# Minibinder interface review: a transcriptional repressor

The target is a transcriptional repressor, or possibly one domain of it.

Target sequence: MERKTRQRDAIRRAFGGTERPLSPQEVLDAAQEEVAGLSIATVYRTLKTLLDEAWLVLVELPGEPPRYERAGKHHHHHFRCRGCGRVYEIHGCPGNLASLLPAGFQLEQHDILLYGRCAECVAAS

Starting binder sequence: KKKKKKKKLFKKMSRKERLEYYQEELEDIIDALYFLMEYDFDGDDYFEDFQEILDEVKQQDDPELQELVEEAEHLLREFERRIRRRRR

The predicted pose of the binder on its target:
């Protein structure tokens, strides 16, 4: 009981330390600093629980394992760096997306995923 | 490095605490595998980690863990079959 609470709190804090969506491994790496012996299996179970509670949402990446981020964030987009594999939260929205729709259609959401190299990877090359 | 940290943890644990640790690890493996297979997530890189934990628990040869070990082993074999299908 107490061990599971410590594990859950450490995993939740991993998301409080960053604005980026995280992979299960990135969550494990951050949370292991607080909880000795934390396994990837525990991370996956906890991520499922947090998804079911709507505390997290998935960031889907075509052809790749998803990332996880806090629910309830303001509208934003994602950038996947092909150099380091990190996913970044990107703010800003192209206007006029609704104008692409036929008359009588209502735009309810959109998702934009960009690929490239982050500033750190560009500088390292 | 993982084994070194685990050895230090186990030195401080009673037998009852070690049993609870293994029960929780098996339950977590079972839940993780259900999650991965339900959503068809790519968790292939972690197959060896799951197998290593399962093998360690089987070495304890504890009757209280037998049902969880059997369930975890069944699911891990199903997960392994999915990995092989994806690689073909």
């Amino acid at each position: 009981m107490e061990r599971k609470t410590r594990q859950r709190d450490a995993i939740r804090r991993a998301f409080g330390g960053t604005e980026r969506p995280l992979s299960p491994q990135e969550v494990l790496d951050a949370a292991q600093e607080e909880v000795a012996g934390l396994s990837i299996a525990t991370v996956y179970r906890t991520l499922k629980t947090l998804l079911d509670e709507a505390w997290l949402v998935l960031v889907e990446l075509p052809g790749e394992p998803p990332r996880y981020e806090r629910a309830g964030k303001h509208h934003h987009h994602h950038f996947r760096c092909r150099g380091c594999g990190r996913v970044y939260e990107i703010h800003g929205c192209p206007g006029n997306l609704a104008s692409l729709l036929p008359a009588g259609f209502q735009l309810e959401q959109h998702d934009i995923l960009l690929y490239g190299r982050c500033a750190e990877c560009v500088a390292a090359s | 490095k993982k084994k070194k940290k685990k050895k230090k943890l186990f030195k401080k644990m009673s037998r009852k605490e070690r049993l609870e640790y293994y029960q929780e690890e098996l339950e977590d493996i079972i839940d993780a595998l259900y999650f991965l297979m339900e959503y068809d997530f790519d968790g292939d890189d972690y197959f060896e980690d799951f197998q290593e934990i399962l093998d360690e628990v089987k070495q304890q040869d504890d009757p209280e863990l037998q049902e969880l070990v059997e369930e975890a082993e069944h699911l891990l074999r199903e997960f392994e079959r999915r990995i092989r299908r994806r690689r073909r």

However plausible they seem, all the structures and binding effects here are computed predictions, not measurements.

## The binder's loop and its first two helices

The first variant carries G43A, which is computed to be strongly favorable. Binder residue 43 lies in the loop between helices 2 and 3, and it only grazes target Tyr44 as either glycine or alanine, so the contacts say little about the gain. Alanine allows fewer backbone conformations than glycine and may steady the loop beside the tyrosine. This variant becomes the parent, the best design so far, on which the next mutations are made.

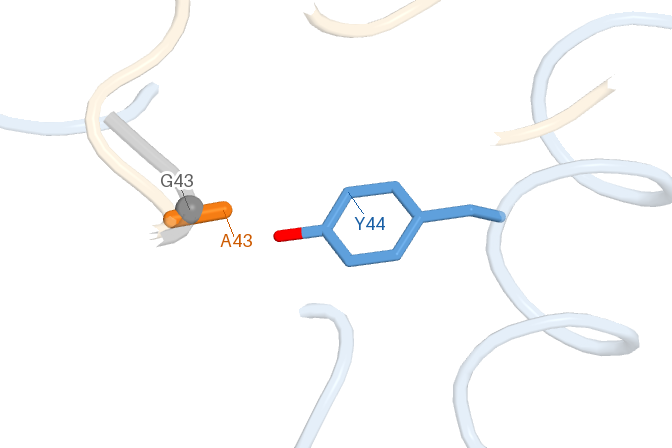
G43A beside target Tyr44, with the old side chain in gray, the new one in orange and target residues in blue. Each close-up shows one of several predicted models, with close polar atoms joined by dashes; a bond that most other predictions lack is treated as absent in the text.

K2S and Y21V, made together, are computed to be favorable. Binder Lys2 has no stable contact with the target, whereas Ser2 brushes target Gln32. In helix 2, Val21 rests against target Arg3 just as Tyr21 does, so that contact needs no aromatic ring. These modest differences do not explain the improvement, and neither mutation can be credited alone. Both are carried forward.

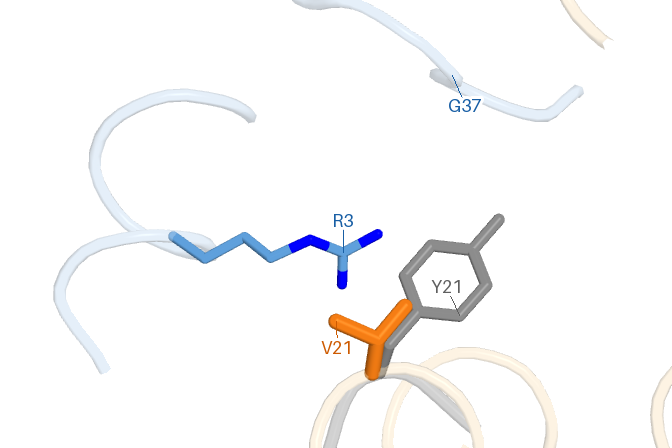
Y21V with target Arg3 and Gly37.

F41Y is computed to be strongly unfavorable. In the binder's loop, Phe41 lies against target Leu58 and Pro66, but Tyr41 keeps only the proline. Binder Ala43 also loses contact with target Tyr44, while binder Tyr46 gains a hydrogen bond to the backbone of target Gln25. The added hydroxyl probably suits this nonpolar patch poorly, since it takes up room and is costly to bury without a partner. The parent retains Phe41.

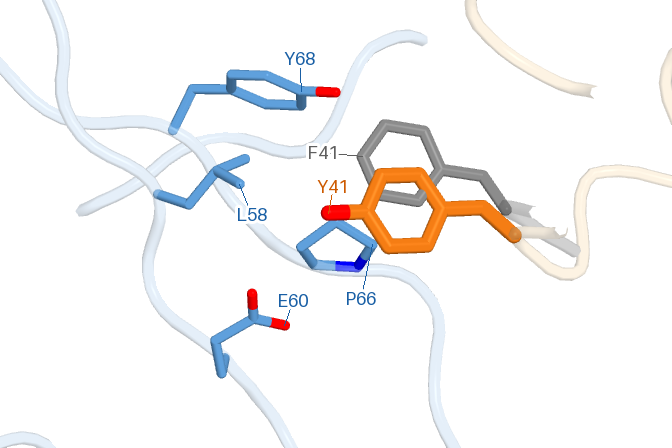
F41Y with target Leu58, Glu60, Pro66 and Tyr68.

The helix 2 mutation I29L is computed to be favorable and enters the parent. Binder Ile29 only just reaches target Ala41, whereas Leu29 sits firmly against it. Nearby, binder Phe50 gains contact with target Tyr44, binder Asp28 loses target Ala41, and binder Tyr46 stops leaning on target Gln25 but keeps its hydrogen bond. Leucine branches farther from the backbone than isoleucine, which may let it cover the small alanine better while also suiting the helix.

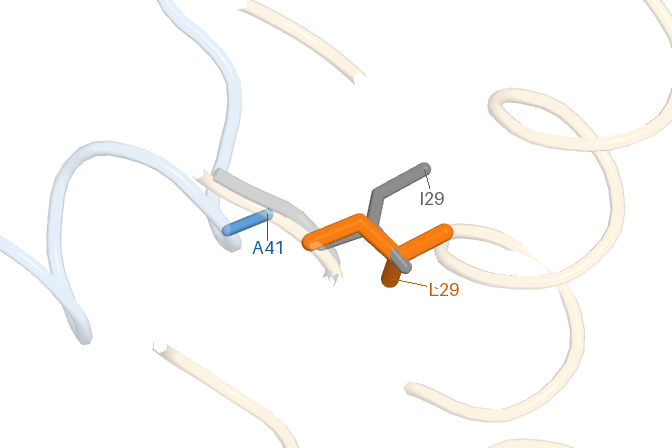
I29L with target Ala41.

## Along helix 3

D45E is computed to be essentially neutral. Binder residue 45, in helix 3, makes no lasting contact with the target as aspartate or as glutamate. The mutation preserves the charge and lengthens a side chain that has no partner across the interface, so Asp45 stays.

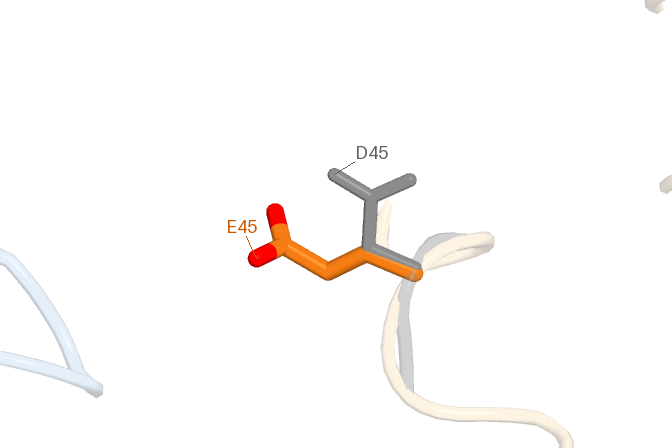
D45E, with no target residue close enough to be drawn.

At the next position, Y46F also leaves predicted binding about the same. Binder Tyr46 hydrogen bonds to target Gln25 and rests on target Ile40 and Tyr44. Phe46 cannot form the hydrogen bond, but its ring lies against all of these residues, and binder Asp42 picks up a contact with target Pro65. The hydroxyl therefore seems dispensable, perhaps because a bond so readily replaced by water brings little net benefit. The parent keeps Tyr46.

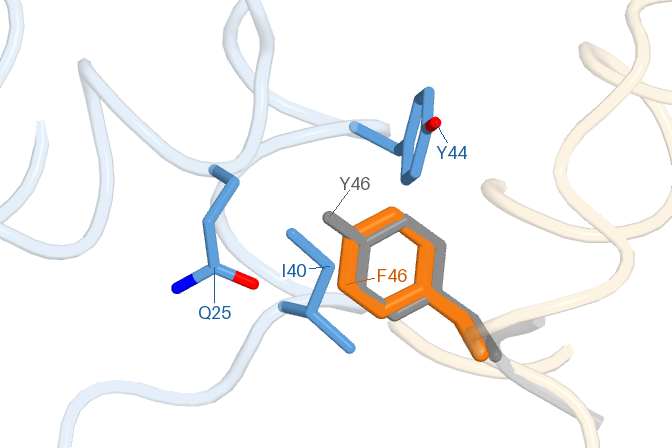
Y46F with target Gln25, Ile40 and Tyr44.

Y46M is computed to be unfavorable. Binder Met46 still reaches target Ile40 and Tyr44 but has no contact with Gln25. Binder Ala43 loses target Tyr44, and new contacts from binder Asp28 to target Ala41 and binder Asp42 to target Pro65 do not compensate. Since phenylalanine does without the hydrogen bond, the likelier cause is the loss of a broad, rigid ring, which a flexible methionine replaces poorly. The mutation is dropped.

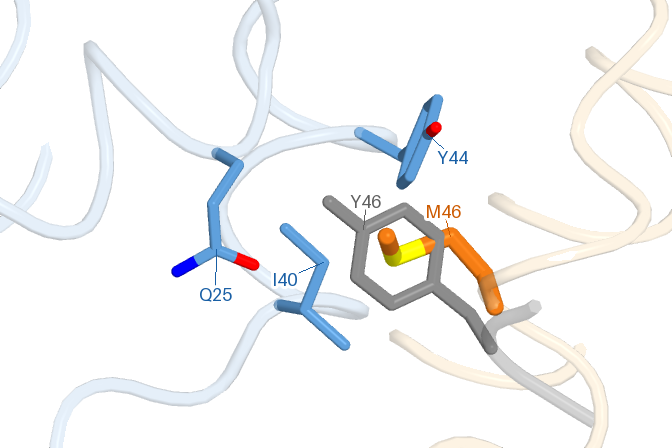
Y46M with target Gln25, Ile40 and Tyr44.

Combining L9M in helix 1 with I53L in helix 3 is computed to make little difference, and neither is kept. Binder residue 9 skims target Ala36 before and after, as residue 53 does target Ser39 and Ala41. Both mutations exchange similar nonpolar side chains at the fringe of the site. Binder Phe50 loses its contact with target Tyr44 at no evident cost, a hint that this particular contact is not essential.

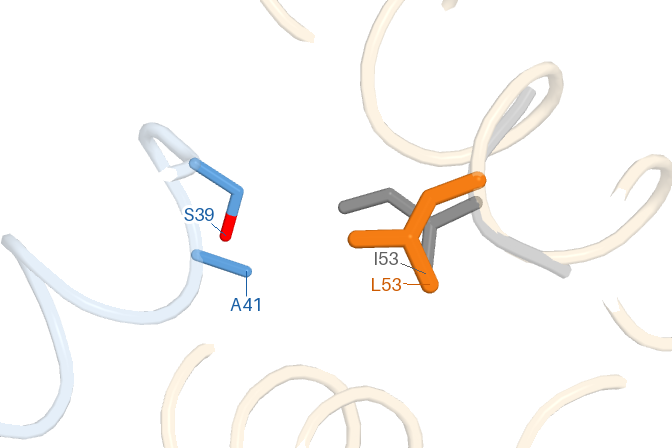
I53L with target Ser39 and Ala41.

## Around target Tyr44 and Lys48

F35L is computed to be strongly unfavorable. From helix 2, binder Phe35 spans target Tyr44, Lys48 and Leu51, while Leu35 reaches only the lysine. Binder Asp28 gains some packing against target Arg45, but this does not offset the loss. Being nonpolar is apparently not enough here: the phenyl ring seems to supply the length and flat surface needed to cover the tyrosine, the leucine and the hydrocarbon stem of the lysine at once. Phe35 remains in the parent.

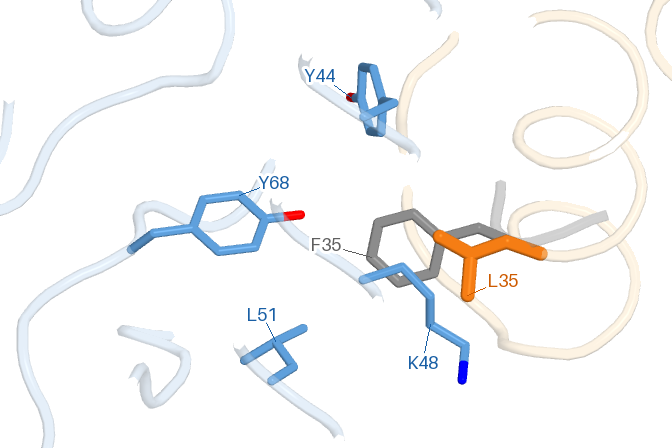
F35L with target Tyr44, Lys48, Leu51 and Tyr68.

One helical turn along, E38Q is computed to be neutral. Binder Glu38 and Gln38 both make only glancing contact with target Lys48. A glutamate near a lysine might look valuable, but the model shows no salt bridge between them, which may be why the charge is not missed. The parent is unchanged.

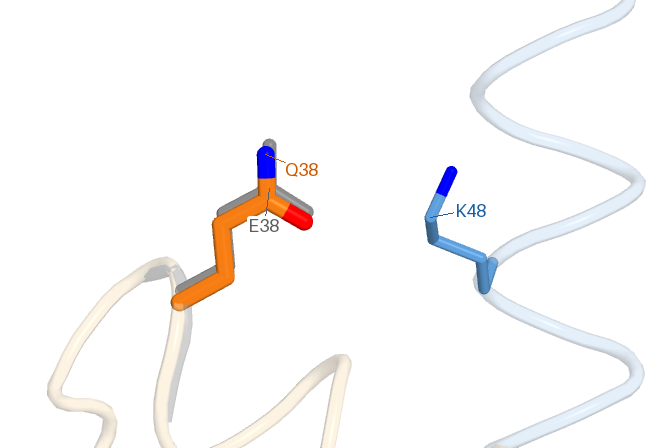
E38Q with target Lys48.

For F50V, the computed effect is strongly unfavorable, and the mutation is discarded. In the parent, Phe50 extends from helix 3 to cover target Ile40, Ala41 and Tyr44. The variant cannot be placed on the target with confidence, so its contacts are unknown. Valine is much smaller and would plausibly leave a gap in the middle of the nonpolar interface, and its branching close to the backbone may also unsettle the helix.

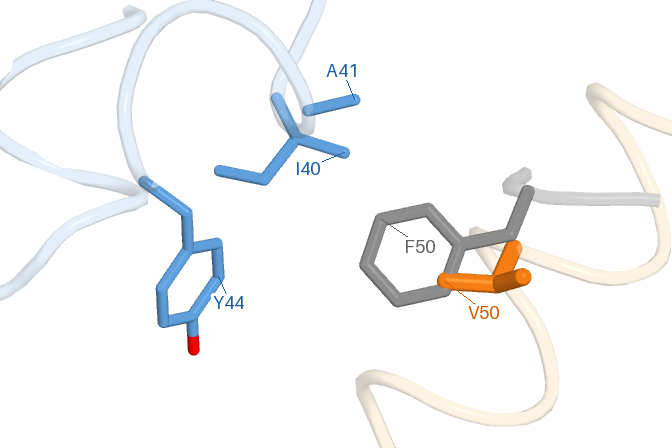
F50V with target Ile40, Ala41 and Tyr44.

L36F is likewise computed to be strongly unfavorable. Binder residue 36, in helix 2, touches target Tyr44 as either leucine or phenylalanine, but with the ring the binder shifts on the target. Binder Lys5, Val21 and Leu29 lose their respective contacts with target Ala36, Arg3 and Ala41, and binder Asp28 and Ile53 meet Ala41 instead. The larger side chain probably does not fit the available space and displaces even distant parts of the interface. Leu36 is retained.

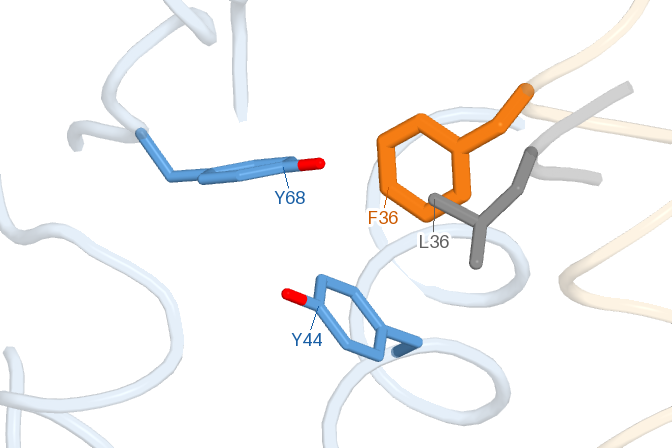
L36F with target Tyr44 and Tyr68.

## The flanks of the nonpolar patch

E24L paired with E38G is computed to be roughly neutral. In helix 2, binder Glu24 forms a salt bridge with target Arg3 and lies along target Lys4; Leu24 gives up both and touches target Met1. Gly38 loses the faint contact that binder Glu38 has with target Lys48. The salt bridge may be worth little, or the new nonpolar contact may replace it, and the paired mutations could also mask each other. Neither goes forward.

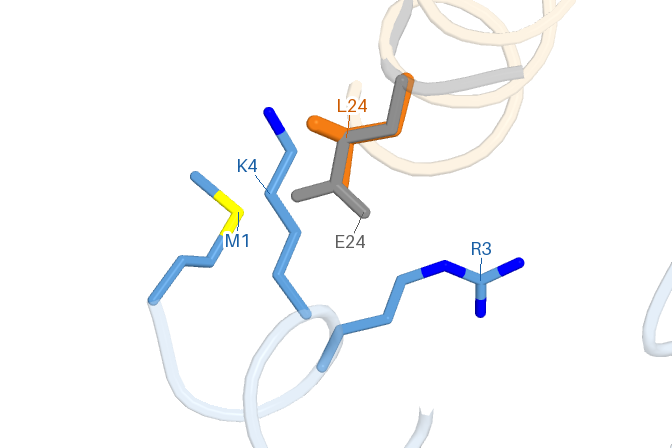
E24L with target Met1, Arg3 and Lys4.

On its own, E24D is computed to have no appreciable effect. The shorter binder Asp24 preserves the salt bridge to target Arg3 but no longer reaches Lys4, and binder Lys5 loses target Ala36. Those lost contacts appear to contribute little. With the previous variant, this suggests that position 24 is fairly permissive, and Glu24 stays.

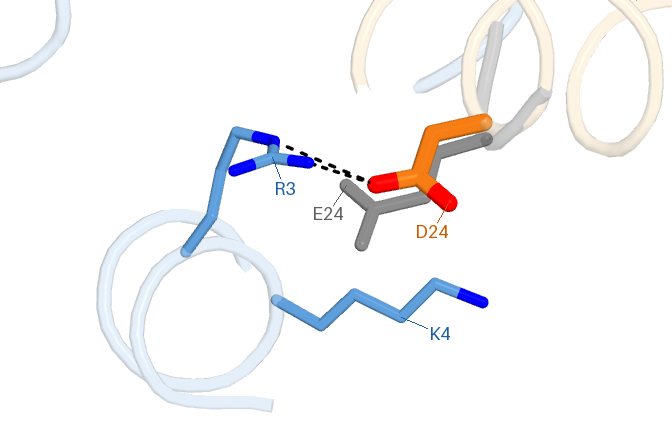
E24D with target Arg3 and Lys4.

Predicted binding is also about level for I53V. Binder Ile53 in helix 3 lightly touches target Ser39 and Ala41, and the smaller Val53 brushes only the serine. Trimming such a marginal contact would be expected to cost little, consistent with the earlier tolerance of leucine here. The parent keeps isoleucine.

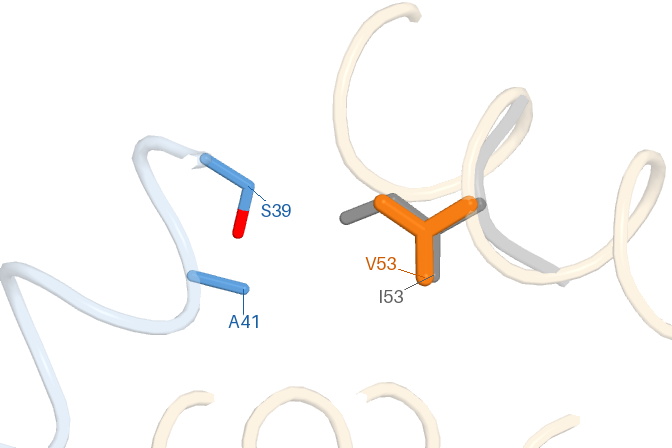
I53V with target Ser39 and Ala41.

Together, K5V and F35Q are computed to be strongly unfavorable. In helix 1, binder Val5 maintains the contact that Lys5 makes with target Ala36, while binder Gln35 holds target Lys48 but loses Tyr44 and Leu51. Binder Phe41 trades target Leu58 for Pro65, binder Ala43 leaves target Tyr44, and binder Tyr46 loses its hydrogen bond to target Gln25. Binder Asp28 adds packing against target Arg45. The resemblance to F35L points toward the missing ring, although this variant does not separate the mutations. Both are dropped.

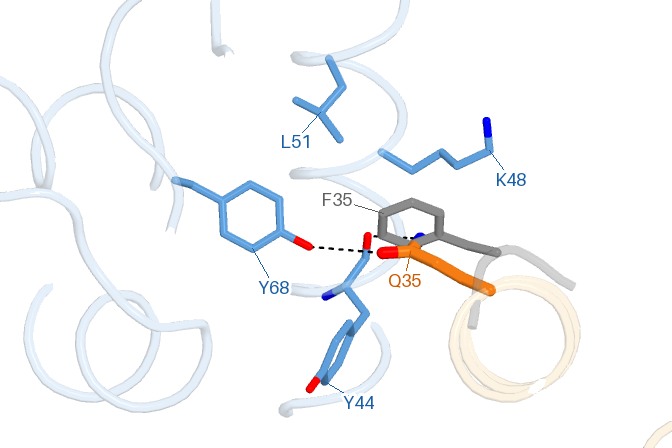
F35Q, from the variant with K5V, with target Tyr44, Lys48, Leu51 and Tyr68.

With V21W as its partner, F35Q gives a variant that is again computed to be strongly unfavorable. Binder Trp21 keeps the contact of Val21 with target Arg3 and extends to Gly37, while binder Gln35 once more reaches only target Lys48. Binder Lys6 gains target Gly37, binder Asp49 gains target Ile40, and binder Glu25 hydrogen bonds to target Ser39. Lost are the contacts of binder Lys5 with target Ala36 and binder Phe41 with target Leu58, along with the bond from binder Tyr46 to target Gln25. The effect of tryptophan alone is unknown, but the scattered gains do not rescue a design lacking Phe35, and the parent stands.

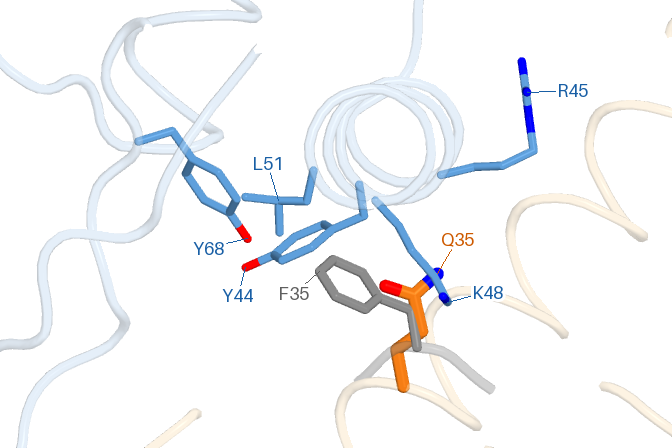
F35Q, from the variant with V21W, with target Tyr44, Arg45, Lys48, Leu51 and Tyr68.

## What this target wants from a binder

The best design carries K2S, Y21V, I29L and G43A. It is computed to be far more favorable than the starting binder, with a confidently predicted interface.

Final binder sequence: KSKKKKKKLFKKMSRKERLEVYQEELEDLIDALYFLMEYDFDADDYFEDFQEILDEVKQQDDPELQELVEEAEHLLREFERRIRRRRR

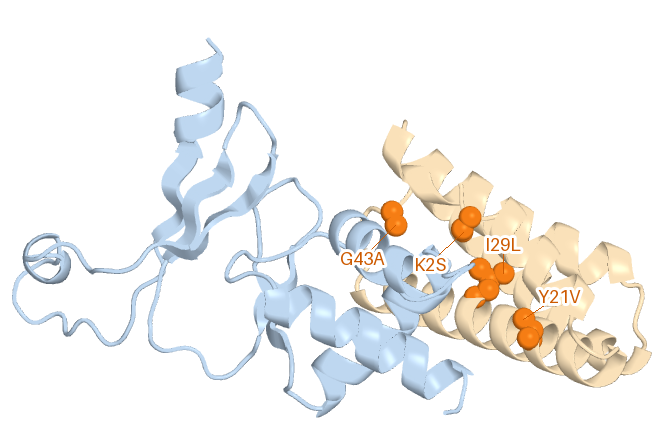
The final complex, with the target in pale blue, the binder in pale orange and the side chains that differ from the start as orange spheres.

The predictions favor a closely fitted nonpolar surface around target Tyr44, carried mainly by the binder's aromatic rings. Phe35 covers target Tyr44, Lys48 and Leu51, Phe50 covers Ile40, Ala41 and Tyr44, and Phe41 meets Leu58 and Pro66. Binder position 46 does best with a ring, either tyrosine or phenylalanine. Between these, the predictions prefer leucine at 29 against target Ala41, leucine at 36 against Tyr44, and alanine over glycine at loop position 43.

Acidic binder residues face the target's basic ones, with Glu24 bridging to Arg3 and Asp28 to Arg45 while also hydrogen bonding to Thr42. Asp28 is untested, and binder positions 24, 38, 45 and 53 tolerate the substitutions tried without a predicted gain.

The changes to avoid, on these predictions, are replacing the ring at binder position 35, 46 or 50 with a nonaromatic side chain, adding a hydroxyl at 41, and putting a bulky ring at 36. They favor side chains whose size and shape match the nonpolar patch over extra contacts at its rim.